# Editing a minibinder against a transglycosylase

The starting design was a 63-residue helical minibinder that lay across a loop-rich surface of its target, a transglycosylase. All structures and changes in binding described here were computed, not measured in a laboratory.

Target sequence: MFKKAPQYIMEKVEKENNILGEDLSLDIYYKGVKLTVKRHPETGHVNGYITLPSDINEKEYDSLEKRAHRGITYDDYDYEGKRVLGFDCAHAWDMTPYAIIGSLDDQYRDLEYVLSILKDMAEYVKKDE

Starting design: SRRAYRAVLRELDREGLADARVAFQKSYDFSRGRLDAAEFRRLLEQFGVDPAIAEKLVEIYRQ

Co-folded model of the target and the binder:
């Protein structure tokens, strides 16, 4: 039986969803890099995605994986052929607020947290601009 | 391996198995990547994953 998150978390999620809009997804450009945040509609956790502006080598990939929340769990190409890397907030100790799978002591990784990580990743890929 | 882990996540996403995906990730992390195939199969059964889909996922995980 899945429980929902405590009320104070659900209130934050509602405010964040107003920012995300009907699609529960928001694209922003930060230092010319496309960043995407999405809420999973069934579990309520937030995912972060960075669209790479250019090819990266293995060392750069490893550095991005260290910056991502618990590693890269999405690695695919978009419609235009650009590589997109992503991470999710549904790991151990992460709260999935629509359907708690784990402990009520798990931490909700909110929109601001995910966006701050994505901005750090964007700064890494643009460090020599 | 990390490759097998990501391949399982990709297949769980394709099948729309969100709850099983989260449970898998939590179990994998708690075990520090030592979740074996038998444990993974039991997890999939616990979450009511169709047996044919579960078998496919277990085979991907073994790679």
């Amino acid at each position: 039986m899945f429980k929902k998150a405590p009320q104070y978390i659900m209130e934050k999620v509602e405010k964040e969803n107003n920012i995300l809009g009907e699609d529960l997804s928001l694209d922003i450009y930060y230092k010319g890099v496309k960043l995407t945040v999405k809420r999973h509609p069934e579990t309520g956790h937030v995912n972060g995605y960075i669209t790479l502006p250019s090819d990266i080598n293995e060392k750069e990939y490893d550095s991005l994986e260290k910056r991502a929340h618990r590693g890269i769990t999405y690695d695919d190409y978009d419609y235009e052929g650009k590589r997109v890397l992503g991470f999710d907030c549904a790991h151990a100790w992460d709260m999935t607020p629509y359907a708690i799978i784990g402990s009520l002591d798990d931490q909700y990784r909110d929109l601001e947290y995910v966006l701050s990580i994505l901005k750090d990743m964007a700064e890494y890929v643009k460090k020599d601009e | 391996s990390r490759r097998a882990y990501r391949a399982v996540l990709r297949e769980l996403d394709r099948e729309g198995l969100a709850d099983a995906r989260v449970a898998f990730q939590k179990s994998y992390d708690f075990s520090r990547g030592r979740l074996d195939a038998a444990e993974f199969r039991r997890l999939l059964e616990q979450f009511g994953v169709d047996p044919a889909i579960a078998e496919k996922l277990v085979e991907i995980y073994r790679q």

The binder's helix 2 supplied most of the interface, running along the target's loop residues from Ala90 to Asp106. Helix 1 presented arginines to the target's Glu65 and Asp76, while helix 3 rested Phe47 against the target's Phe2. Each variant was built from, and compared with, the best design up to that point, called the parent sequence.

## Helix 2 and the target loop around His91

The first variant had tyrosine in place of Lys26 and tryptophan in place of Asp29. Lys26 had paired with the target's Asp106 and hydrogen-bonded to its backbone at His91, Asp94 and Ile101. Asp29 had paired with the target's Arg70 and bonded to His91 and the Ala92 backbone. The edits were predicted to destabilize the complex greatly. No reliable pose emerged, plausibly because bulky rings could not reproduce these charged interactions.

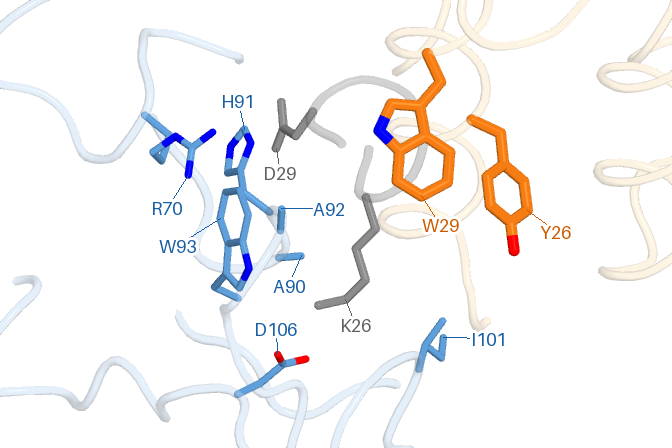
Tyrosine in place of Lys26 and tryptophan in place of Asp29, laid onto the parent's pose, with old side chains gray, new ones orange, and target residues including Arg70, His91 and Asp106 blue. Each close-up shows one of several predicted models, with close polar atoms joined by dashes; the text follows the consensus of the predictions, so the two can differ.

Next came tyrosine in place of Ala18, arginine in place of Gln25 and leucine in place of Asp29. Ala18 had touched the target's Glu42, and Gln25 had hydrogen-bonded to its Asp88 and His91, the latter shared with Asp29. This variant scored far below the parent sequence. Its placement was uncertain, perhaps because both polar partners of the target's His91 had changed.

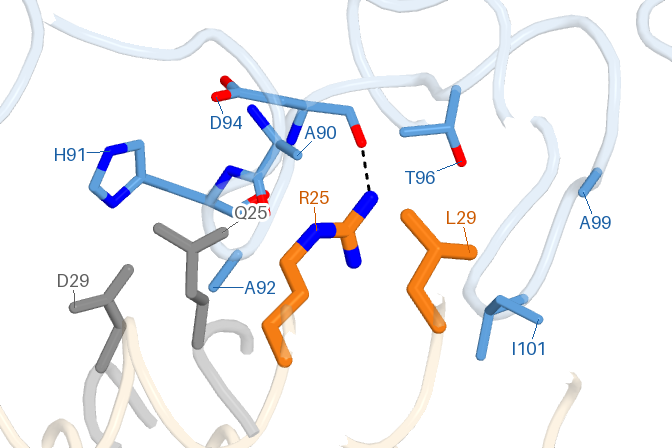
Arginine in place of Gln25 and leucine in place of Asp29, near the target's Ala90, His91 and Ala92.

Phenylalanine in place of Val22 was paired with serine in place of Gln25. The valine had nestled among the target's Ala90, Thr96 and Ile101, a turn from the glutamine's hydrogen bonds. A much weaker binder was expected, and no binding mode stood out. The ring may have been too large, or serine too short to reach the target's Asp88.

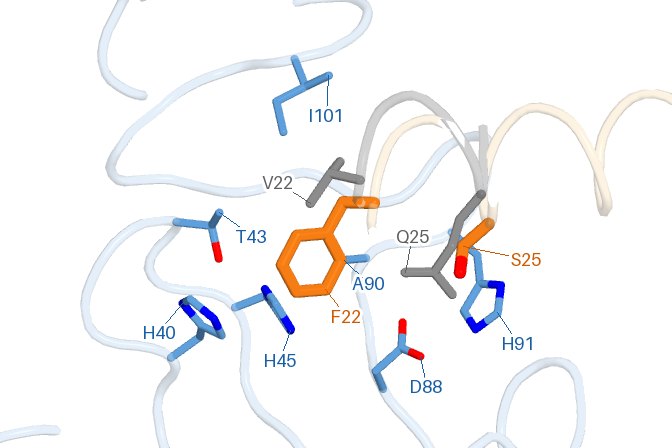
Phenylalanine in place of Val22 and serine in place of Gln25, with the target's Asp88, Ala90, His91 and Ile101.

Serine in place of Gln25 was tried again, with valine in place of Ala18 and leucine in place of Ala23, which had only grazed the target's Ile101. The combination was far inferior by the score and had no dependable pose. Losing the glutamine's bonds was a possible cause, though either enlarged alanine site could have contributed.

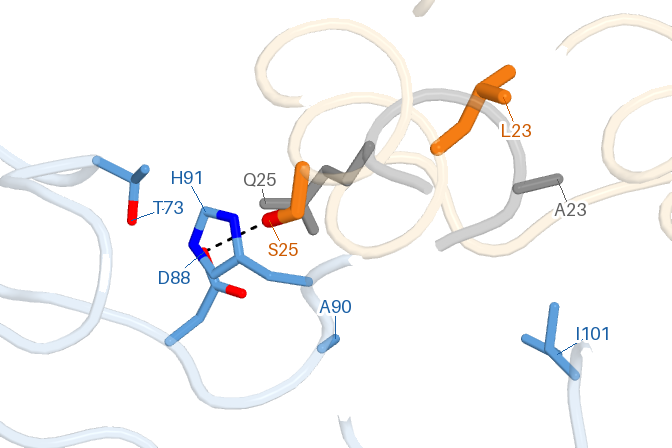
Serine in place of Gln25 and leucine in place of Ala23, beside the target's Asp88, His91 and Ile101.

Tryptophan in place of Val22 and histidine in place of Gln25 brought rings to the positions facing the target's Ala90 and Asp88. They were expected to reduce affinity sharply. The complex could not be modelled with confidence, and crowding at the centre of the interface seemed a likely reason.

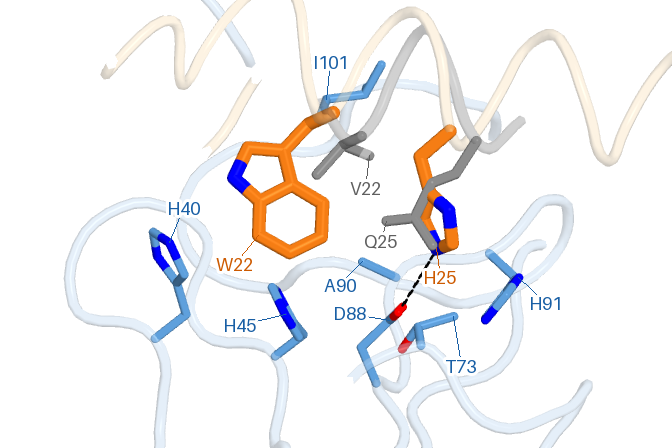
Tryptophan in place of Val22 and histidine in place of Gln25, with the target's His45, Asp88, Ala90 and His91.

Another variant carried leucine in place of Ala18, next to the target's Glu42, and glutamine in place of Asp29, the partner of the target's Arg70. It scored far below the parent sequence, with no clear position on the target. Glutamine is longer than aspartate and uncharged, which may have mattered, but its effect could not be separated from the leucine's.

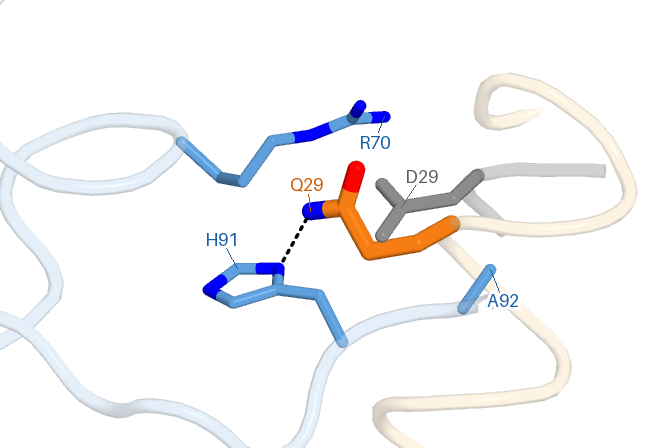
Glutamine in place of Asp29, near the target's Arg70, His91 and Ala92.

Tyrosine in place of Arg2 was combined with leucine in place of Val22 and tyrosine in place of Lys26. Arg2 had engaged the target's Glu65 and Ile72 backbone, while the other two had both touched its Ile101. A large destabilization was predicted, and the pose was unresolved. As in the first variant, removing the lysine's charge and hydrogen bonds was a reasonable suspect.

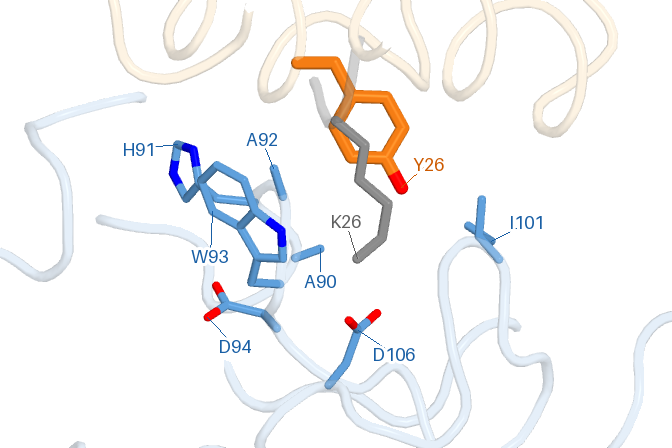
Tyrosine in place of Lys26, among the target's His91, Asp94, Ile101 and Asp106.

## Helices 1 and 2 along the flanks of the site

The next edits were arginine in place of Leu9, lysine in place of Asp19 and phenylalanine in place of Ala23. Leu9 had rested on the target's Thr73, and Asp19 on its Phe2 and Ile101, with Ala23 close by. The variant was inferior by the score. No trustworthy contacts were available to explain this, although the new positive charges may have suited those uncharged partners poorly.

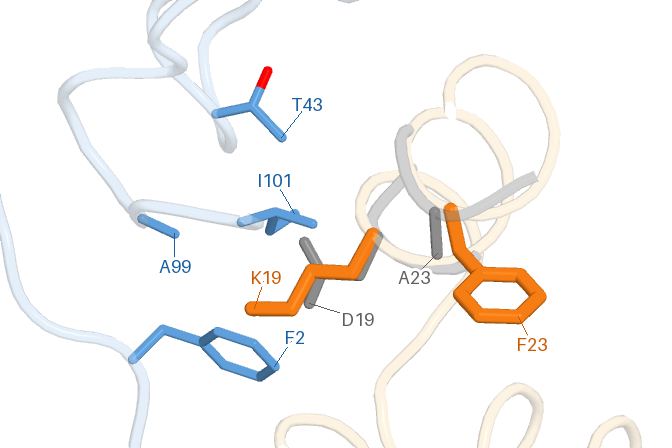
Lysine in place of Asp19 and phenylalanine in place of Ala23, with the target's Phe2, Thr43, Ala99 and Ile101.

Tryptophan in place of Tyr5 came with glutamate in place of Arg10 and leucine in place of Lys26. Tyr5 had brushed the target's Thr73 and His91, and the two basic residues had paired with its Asp76 and Asp106. Affinity was expected to fall steeply, and no convincing pose was found. Glutamate might have repelled the target's Asp76, and leucine had no way to make the lysine's side-chain hydrogen bonds.

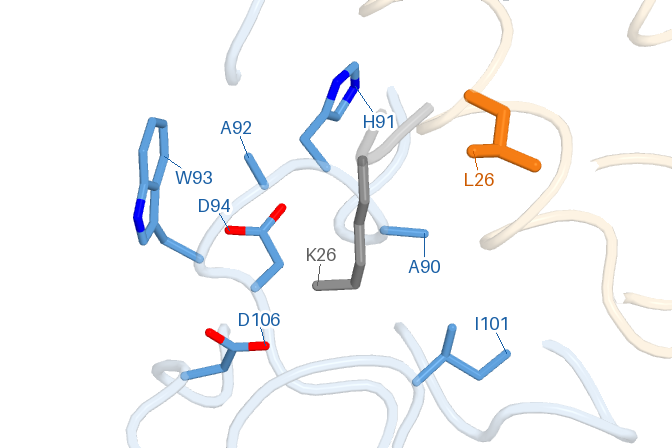
Leucine in place of Lys26, laid onto the parent's pose beside the target's His91, Asp94, Ile101 and Asp106.

Lysine in place of Arg10, the partner of the target's Asp76, was tried with leucine in place of Phe30, which had lain against the target's Ala92 and Trp93. This variant scored above the parent sequence, and both edits were carried forward. The new residues kept the same partners, while the binder's Val22, Gln25 and Asp29 gained packing against the target's Thr43, Ala90 and His91, respectively. The smaller leucine may have let helix 2 settle closer, but neither edit was tested alone.

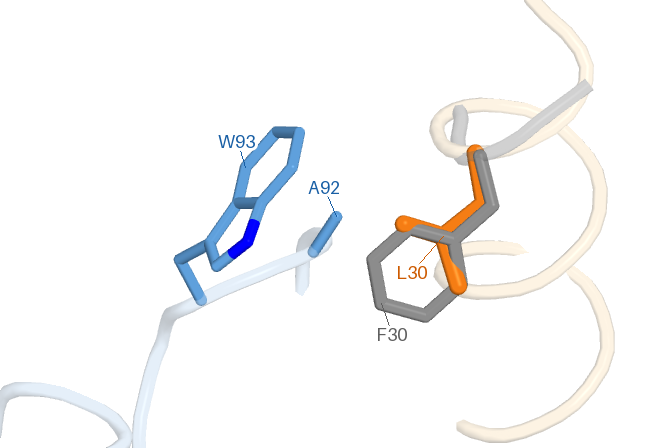
Leucine in place of Phe30, against the target's Ala92 and Trp93.

The new parent sequence received threonine in place of Tyr5, at the fringe of the interface, and lysine in place of Arg21, which had formed a salt bridge with the target's Asp88. The result was expected to be a much weaker binder and could not be placed reliably. Lysine may have lacked the reach of arginine's forked tip, or threonine may have unsettled helix 1.

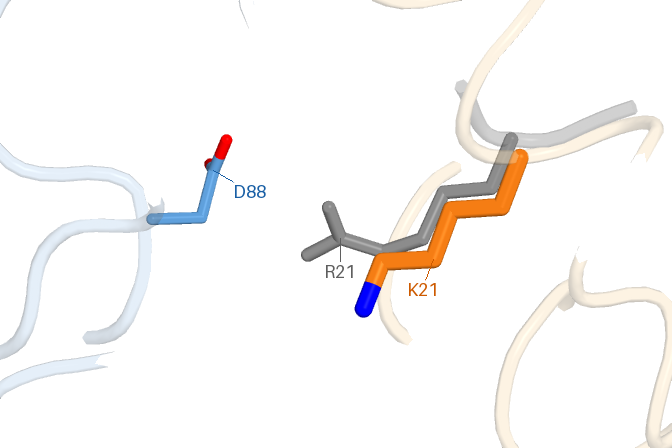
Lysine in place of Arg21, facing the target's Asp88.

Glutamine in place of Glu15 accompanied phenylalanine in place of Asp19. Glu15 had made no lasting contact, whereas Asp19 had sat against the target's Phe2 and Ile101. The pair was predicted to stabilize the complex greatly and entered the parent sequence. Phe19 kept both partners and added the target's Glu42, Thr43 and Ala99, although the binder's Gln25 and Asp29 lost their recently gained packing. Gln15 still had no regular partner, so the likelier explanation was that a ring suited this largely nonpolar patch better than a carboxylate.

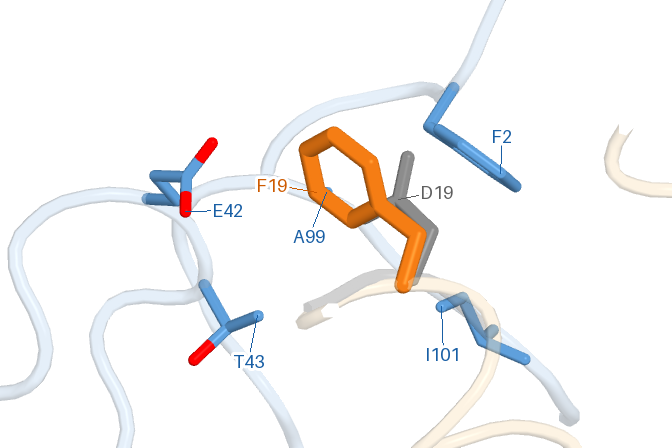
Phenylalanine in place of Asp19, among the target's Phe2, Glu42, Thr43, Ala99 and Ile101.

## The helix 1 arginines near the target's Tyr61 and Glu65

One variant had tyrosine in place of Arg6, lysine in place of Ala18 and serine in place of Asp29. In the parent sequence, Arg6 hydrogen-bonded to the target's Tyr61, Ala18 touched its Glu42, and Asp29 engaged its Arg70, His91 and Ala92. The variant was far inferior by the score. Tyr6 only skimmed the target's Thr73, while Lys18 lay against its His40 and Glu42. Ser29 kept the bond to the target's Ala92 backbone but lost the Arg70 salt bridge and the His91 hydrogen bond. The lost polar contacts probably outweighed those gained.

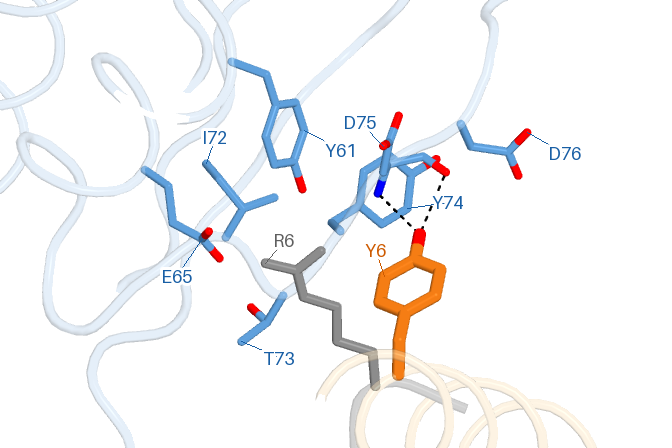
Tyrosine in place of Arg6, near the target's Tyr61, Glu65, Ile72 and Thr73.

Valine in place of Arg6 and histidine in place of Arg21 altered the partners of the target's Tyr61 and Asp88. These edits were expected to reduce affinity greatly, and they left the pose undetermined. Each arginine had now been replaced in two poorly scoring variants, hinting that its long, charged side chain mattered, though other edits were always present.

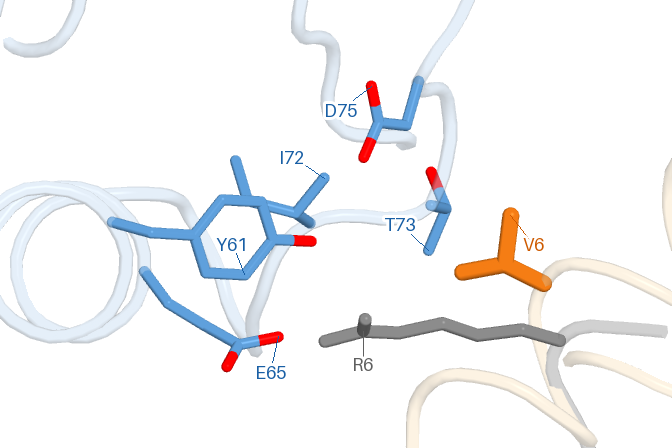
Valine in place of Arg6, with the target's Tyr61, Glu65 and Ile72.

Valine in place of Arg2 was joined by methionine in place of Phe47. The arginine had held the target's Glu65 and Ile72 backbone, and the phenylalanine had touched its Phe2. The variant scored about level with the parent sequence, which was retained. Val2 made no persistent contact, Met47 still met the target's Phe2, and Gln25 gained a bond to the target's Ala90 backbone. Arg2 thus seemed dispensable here, perhaps because a salt bridge near a chain end, open to water, often contributes little.

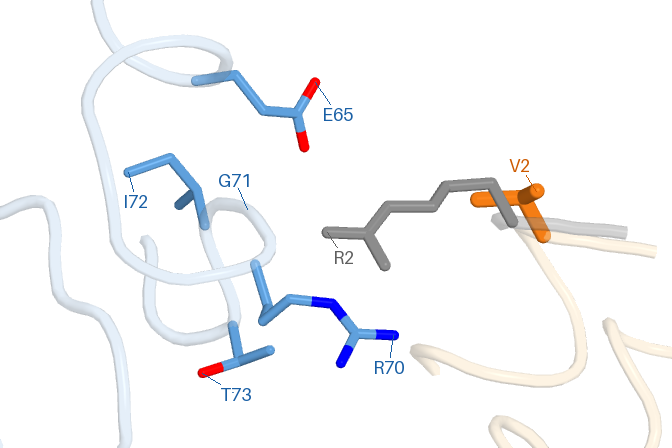
Valine in place of Arg2, beside the target's Glu65, Arg70 and Ile72.

## Contacts with the target's Asp88, Phe2 and Thr73

Methionine in place of Leu12, proline in place of Ala18 and asparagine in place of Gln25 were introduced together. Leu12 had had no consistent partner, Ala18 had touched the target's Glu42, and Gln25 had bonded to its Asp88 and His91. The variant scored far below the parent sequence and lacked a credible pose. Proline, which has no backbone amide hydrogen, may have disturbed helix 2, but no single edit could be blamed.

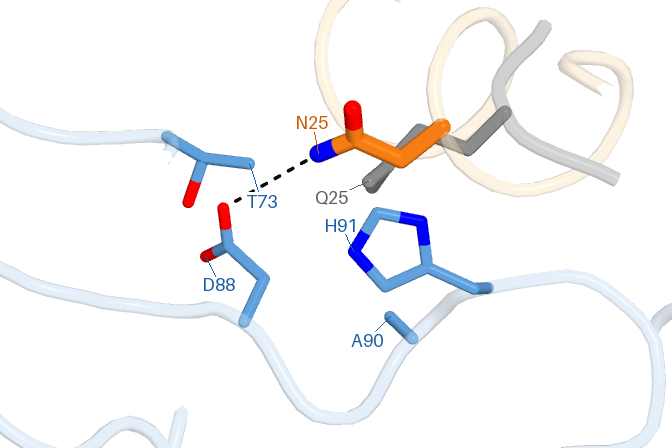
Asparagine in place of Gln25, with the target's Thr73, Asp88, Ala90 and His91.

Isoleucine in place of Tyr5 came with glutamine in place of both Phe19 and Phe47. The tyrosine had lightly touched the target's Thr73 and His91, and both phenylalanines had met the patch around its Phe2. The edits were predicted to destabilize the complex severely. Gln19 kept only the target's Phe2 and Ile101, Ile5 and Gln47 made no sustained contact, and Gln25 lost its bond to the target's Asp88. This fitted the idea that the patch favored large hydrophobic side chains.

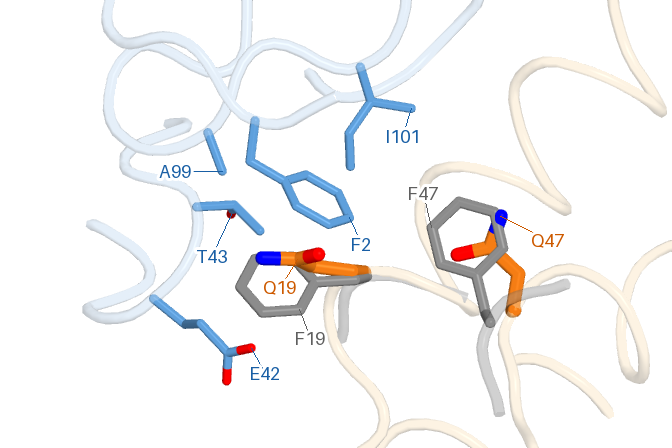
Glutamine in place of Phe19 and of Phe47, near the target's Phe2, Thr43, Ala99 and Ile101.

Asparagine in place of Gln25 returned, now with proline in place of Ala37 and tyrosine in place of Phe47. Gln25 had bridged the target's Asp88 and His91, Phe47 had touched its Phe2, and Ala37 had lain outside the interface. This variant was superior by the score and became the parent sequence. Asn25 bonded to the target's Asp88 and Ala90 backbone and pressed against its His91, as Lys26 and Asp29 now did too. Tyr47 stayed on the target's Phe2, Tyr5 settled onto its Thr73, and Pro37 had no partner. The shorter amide may have allowed a closer fit, though the credit could not be divided. Its earlier poor showing had probably depended on the accompanying edits.

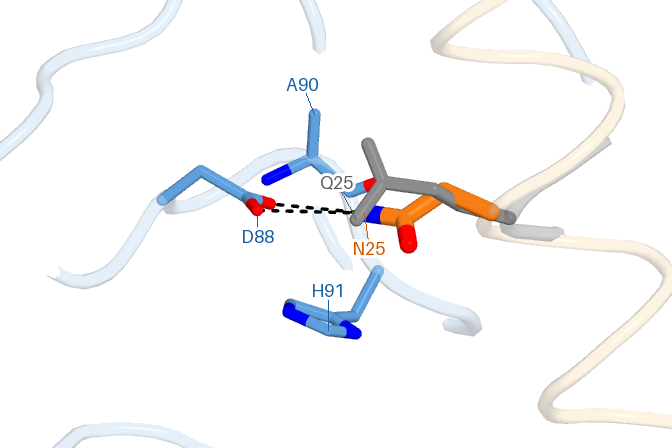
Asparagine in place of Gln25, beside the target's Asp88, Ala90 and His91.

Glutamine in place of Tyr5 was paired with threonine in place of Arg6. In this parent sequence, Tyr5 lay on the target's Thr73, and Arg6 engaged its Glu65 and Ile72 backbone. A weaker binder was expected, so neither edit was kept. Both new residues made only glancing contact, and the binder's Arg2 also lost its bond to the target's Ile72 backbone. The smaller side chains had apparently loosened this end of helix 1.

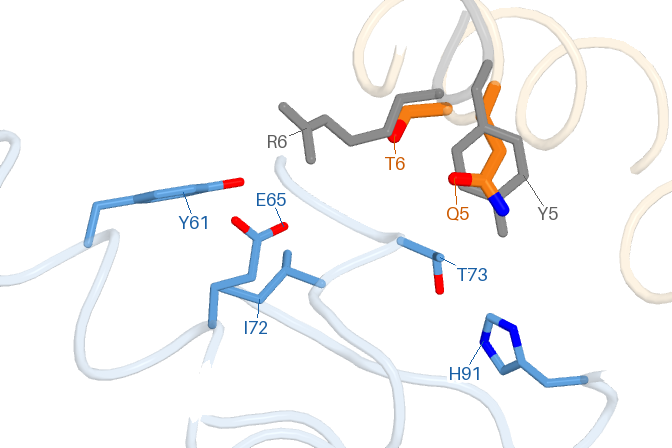
Glutamine in place of Tyr5 and threonine in place of Arg6, with the target's Glu65, Ile72, Thr73 and His91.

## The whole interface

The best design had lysine in place of Arg10, glutamine in place of Glu15, phenylalanine in place of Asp19, asparagine in place of Gln25, leucine in place of Phe30, proline in place of Ala37 and tyrosine in place of Phe47. It scored far above the starting design, and its interface was predicted with confidence.

Final design: SRRAYRAVLKELDRQGLAFARVAFNKSYDLSRGRLDPAEFRRLLEQYGVDPAIAEKLVEIYRQ

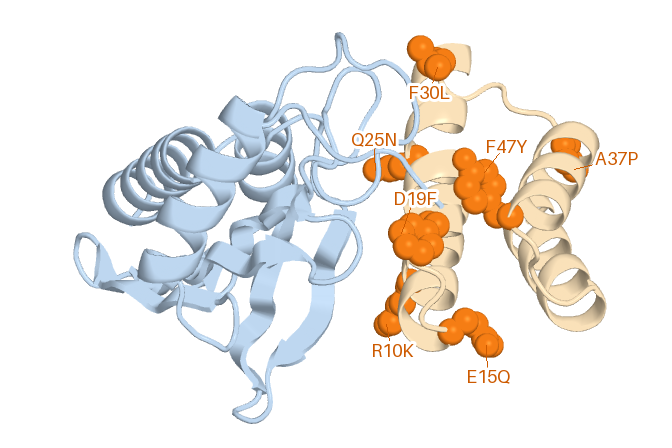
The final complex, with the target pale blue, the binder pale orange and the side chains that differ from the start shown as orange spheres.

Because edits always came in groups, the preferences at single positions remained inferences. The predictions favored a polar core on the binder's helix 2: Arg21 and Asn25 facing the target's Asp88, Lys26 reaching its loop backbone and Asp106, and Asp29 beside its His91 and Ala92. Around that core they favored hydrophobic packing, with a compact Val22, Leu30 against the target's Trp93, and especially an aromatic ring at binder position 19, by the target's Phe2 and Ile101. Binder position 47 accepted phenylalanine, methionine or tyrosine. On helix 1, they favored keeping Tyr5, Arg6, Leu9 and a positive charge at position 10, while Arg2 appeared replaceable.

The predictions disfavored variants that put bulky residues at binder positions 22 or 25, replaced Ala18, removed the charge at 26 or 29, shortened Arg6 or Arg21, or offered only polar side chains to the patch around the target's Phe2.